Q: The target is a DUF1456 family protein, with this sequence: MINNDVLRSIRYMLDLSDGKVVELIHLADADAPVTKEDVQGFLKKDNEPGYLECGNQTLALFLDGLVFHRRGKDDSRPARPPEKRVTNNVVLKKLRVAFELKDVDMHEILEAAGLPISKPELSALFRQSDHKNFKLCGDQLLRNFLKGLTMRVRGNG

The starting minibinder is: QLFDFNRNGRLSRSEARRYFQYILDFVRKRPLSQDDFVDFMNLFGMGDLVEDMLMVAGGRLTENDMEILREIMEFDDFMDDFNEFLEEQLQ

A: Every structure and every effect on binding discussed here is a computed prediction, not a measurement.

Q: The first edit is I72S. In the binder's fourth helix, I72 rests against target R96 and F126, and its backbone hydrogen-bonds to target R127. What happens?

A: The variant scores level with the starting design, which remains the incumbent. Serine gives up those contacts for a backbone hydrogen bond to target S123, while binder M46 settles against target F126 and R127, perhaps compensating.

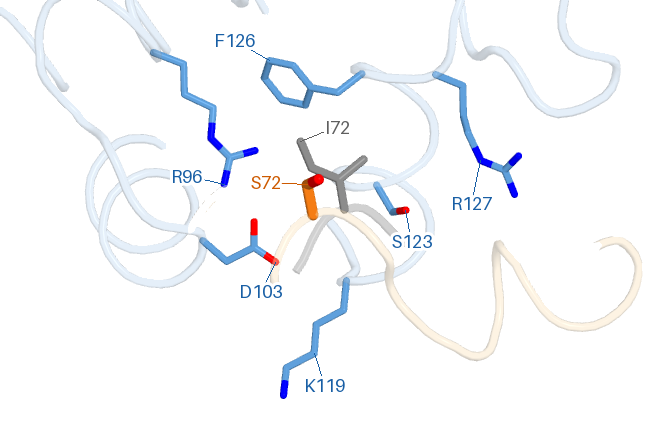
I72S near target R96, S123, F126 and R127, with the old side chain gray, the new one orange and target residues blue. Only one of the repeated predictions is pictured each time, with dashes for its possible hydrogen bonds; the text goes by what most predictions agree on, which may be fewer bonds.

Q: What about G45F? This loop glycine makes a backbone-to-backbone hydrogen bond with target Q128.

A: The modelled interaction gets weaker. Phenylalanine keeps that bond and lies against target Q128 and H131, but binder I72 loses its bond to target R127. The loop may need glycine's flexibility more than extra contact.

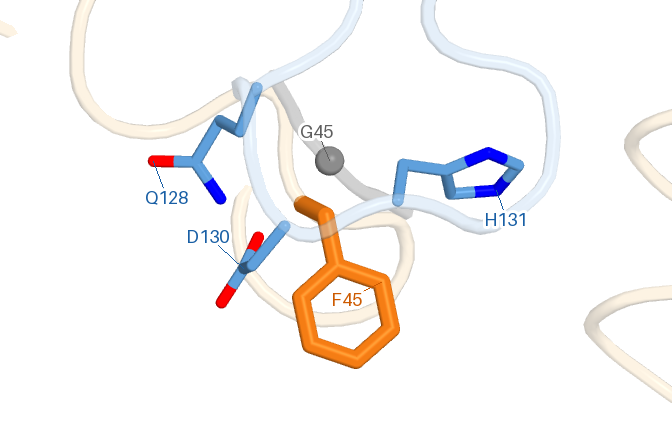
G45F beside target Q128, D130 and H131.

Q: And Q34K/M46E/M55L? Q34, in helix 2, hydrogen-bonds to target R77. In helix 3, M46 grazes target R127 and Q128, and M55 leans on target F68 and R80.

A: This variant comes out far behind in the prediction, with no reliable placement on the target. A lysine facing arginine could be repelled, but no single edit can be blamed.

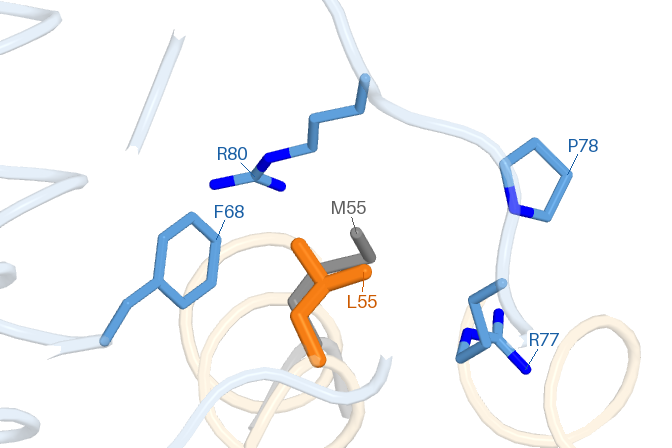
M55L, one of the edits, with target F68, R77, P78 and R80.

Q: How does I72V fare, shortening the side chain that meets target R96 and F126?

A: It scores far below the incumbent, and the binding geometry becomes uncertain. Since serine is tolerated here, lost bulk is an unconvincing reason, and the contacts leave the result unexplained.

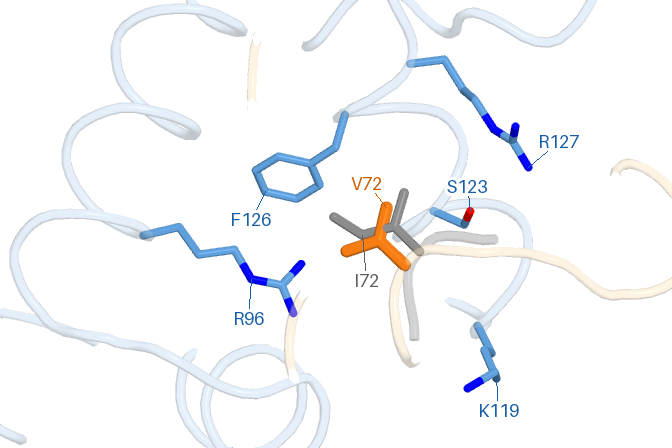
I72V among target R96, S123, F126 and R127.

Q: N42H changes a helix 2 residue that only brushes target Q128. What does that do?

A: Predicted binding is essentially unchanged, so the incumbent stays. Histidine finds no lasting partner, and gains elsewhere, such as binder M53 meeting target V97, appear to offset losses, such as binder I72's bond to target R127.

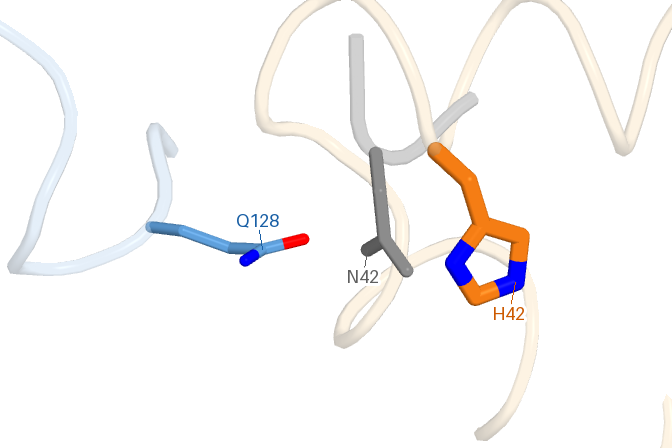
N42H near target Q128.

Q: Take M55L/D65Q/I68V. M55 touches target F68 and R80. In helix 4, D65 forms a salt bridge with target R71, and I68 nestles against target R96, E100, L101 and K102.

A: The variant badly underperforms in silico and has no trustworthy docked position. Removing a charge pair or trimming a hydrophobic contact could each be costly, but the edits cannot be separated here.

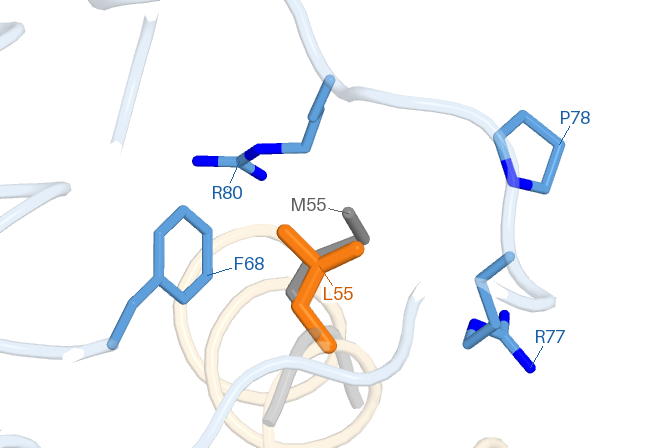
M55L from this variant, alongside target F68, R77 and R80.

Q: What of D65E, which lengthens the acid paired with target R71?

A: It is predicted to impair binding. The salt bridge survives, but binder E71 loses its own with target R96, and binder I72 leaves target F126. The longer side chain may nudge helix 4 out of place.

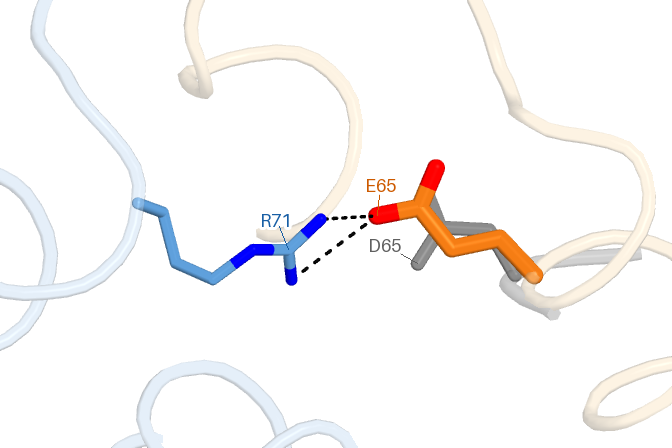
D65E opposite target R71.

Q: N64R/E71I/E74L falls entirely in helix 4. N64 skims target E100 and K102, and E74 skims target P120 and R127. E71 pairs with target R96, lies against target K102 and D103, and hydrogen-bonds to target D103's backbone and, through its own backbone, to target K119. What is the result?

A: The modelled interaction gets much weaker, and no dependable pose emerges. Removing acids and adding an arginine plausibly suits this basic surface poorly, though the individual effects are unknown.

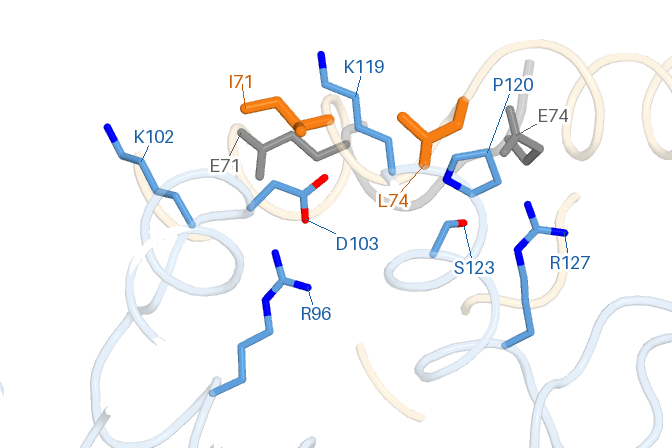
E71I and E74L near target R96, K102, D103, P120 and R127.

Q: F75S replaces a loop phenylalanine that has no consistent contact with the target. How does it compare?

A: It comes out ahead in the prediction and becomes the incumbent. Serine only grazes target S123, but binder D35 gains a salt bridge with target R77, and binder M46 meets target F126 and R127. Meanwhile, binder I72 leaves target R96 and F126, and binder E71 loses its salt bridge. Removing the ring may let the binder seat itself differently.

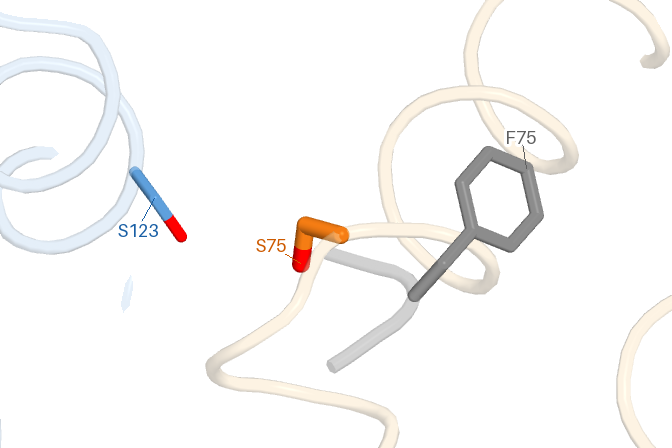
F75S near target S123, with the old binder laid onto the new pose.

Q: On that background comes L49F/A57N/E87Q. L49, in helix 3, now lightly touches target K93 and V97. The loop residue A57 sits against target G72 and shares a backbone hydrogen bond with it. E87, in helix 5, has no regular partner. What follows?

A: This variant outperforms the incumbent in silico, and all three edits carry forward. F49 spreads across target K93, R96, V97 and F126, N57 makes backbone bonds with target R71 and G72, and Q87 stays unengaged. Binder D48 also switches its salt bridge from target R80 to K93. An aromatic ring should suit that patch of nonpolar groups and long basic side chains, but no variant isolates its contribution.

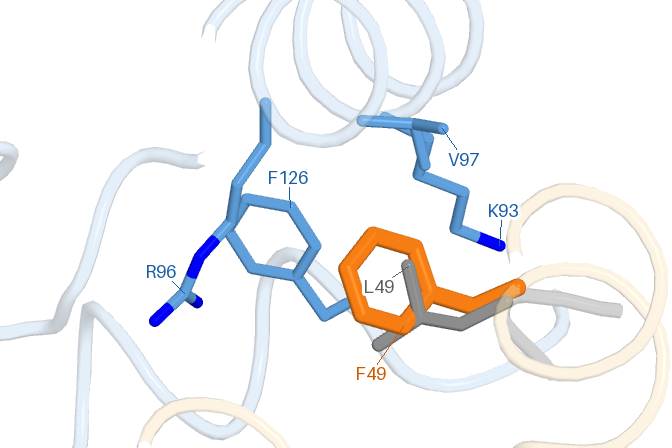
L49F with target K93, R96, V97 and F126.

Q: What about L32S, at a helix 2 position with no sustained target contact?

A: It is predicted to improve binding and joins the incumbent. Serine makes no sustained contact either, and nothing shifts elsewhere, so the contacts do not explain the gain.

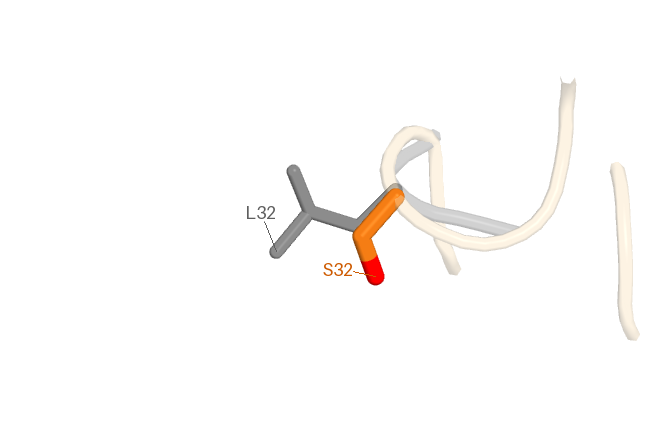
L32S, with no target residue close enough to be drawn.

Q: G59Y alters a loop glycine whose backbone now hydrogen-bonds to target D74. How does it do?

A: It scores below the incumbent. Tyrosine lies against target D74 and R77, but the backbone bond disappears, as does binder Q34's bond to target R77. The ring probably crowds out these polar interactions.

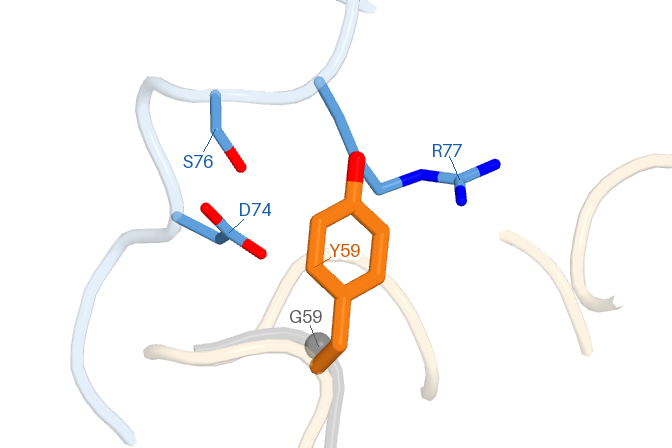
G59Y beside target D74, S76 and R77.

Q: And F44W/N57S/I68W? F44, in helix 2, bonds through its backbone to target R127. N57 has its backbone bonds with target R71 and G72, and I68 rests on target E100, L101 and K102.

A: The modelled interaction gets far weaker. W44 keeps its bond and adds another to target H131, but S57 loses its bonds and merely grazes target R71. W68 abandons isoleucine's site and just brushes target R96, and binder T62 loses a hydrogen bond to target E100. Tryptophan may be too large at 68, though the other edits could share the blame.

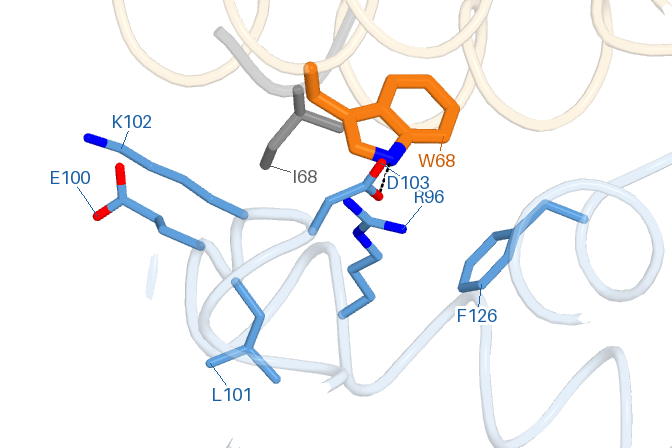
I68W near target R96, E100, L101 and K102.

Q: What does M55L do alone? M55 now lies against target R77 and R80 and makes a backbone bond with target D74.

A: It ties with the incumbent in the prediction and is not kept. Leucine preserves those contacts. This hints that the partner edits caused the losses in the earlier M55L combinations, although the background has since changed.

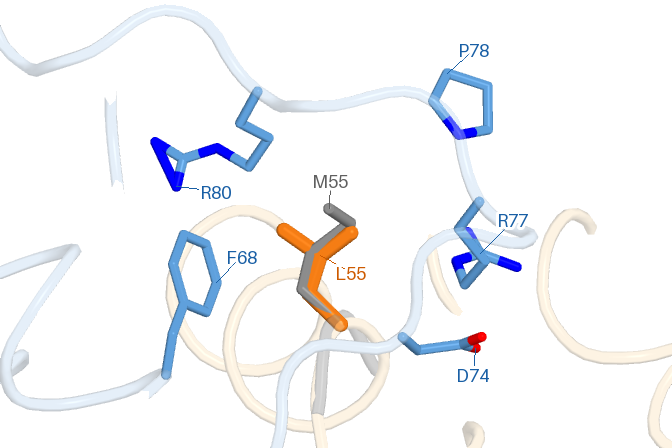
M55L with target F68, D74, R77 and R80.

Q: And M55S, putting a small polar side chain in the same place?

A: Again predicted binding holds steady, and the incumbent stays. Serine keeps the backbone bond to target D74 but loses touch with target R77 and R80, and binder V56 leaves target F68. With methionine, leucine and serine performing alike, the backbone seems to matter more here than the side chain.

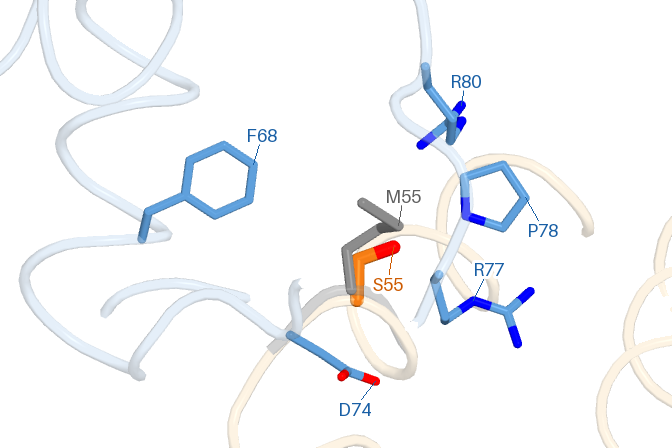
M55S near target D74, R77 and R80.

Q: Which design is best overall?

A: The one carrying L32S/L49F/A57N/F75S/E87Q, which scores far above the start and has a confidently predicted interface. Its sequence is: QLFDFNRNGRLSRSEARRYFQYILDFVRKRPSSQDDFVDFMNLFGMGDFVEDMLMVNGGRLTENDMEILREIMESDDFMDDFNEFLQEQLQ

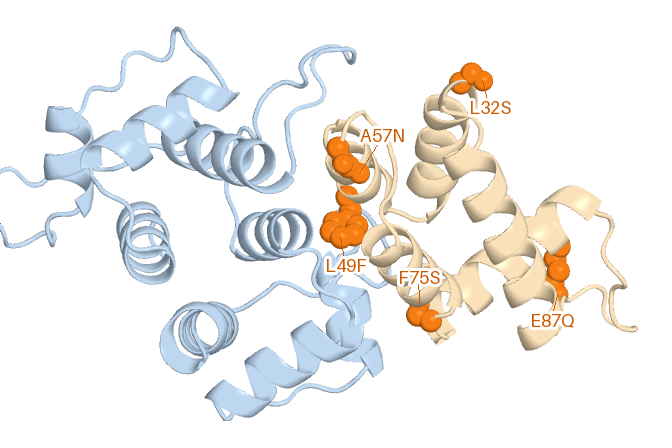
The final complex, with the target pale blue, the binder pale orange and side chains that differ from the start as orange spheres.

Q: What does this target want from a binder?

A: The predictions favor acids facing its many basic residues. Binder D35 pairs with target R77, D48 with target K93, E51 and D52 with target R80, and D52 also with target K94. Binder D65 pairs with target R71, with aspartate preferred over glutamate, and binder E71 with target R96. Binder D77, D81 and E84 cover target R127 and K132. Most of these pairs are not tested individually.

Hydrophobic side chains sit among those charges: an aromatic at binder 49 against target V97 and F126, methionine at 46 against target F126 and R127, and isoleucine at 68 by target L101. Backbone hydrogen bonds hold binder 44 to 47 against target R127 and Q128, and binder 55, 57 and 59 against target R71, G72 and D74. Glycine is favored over the aromatics tried at binder 45 and 59, while 55 is tolerant. At binder 32 and 75, serine is preferred to the original hydrophobic residues.

The predictions argue against rings at those glycines and against valine at binder 72. Less certainly, because the evidence comes from combined edits, they discourage resizing binder I68, removing interface acids or adding positive charge opposite the target's arginines and lysines.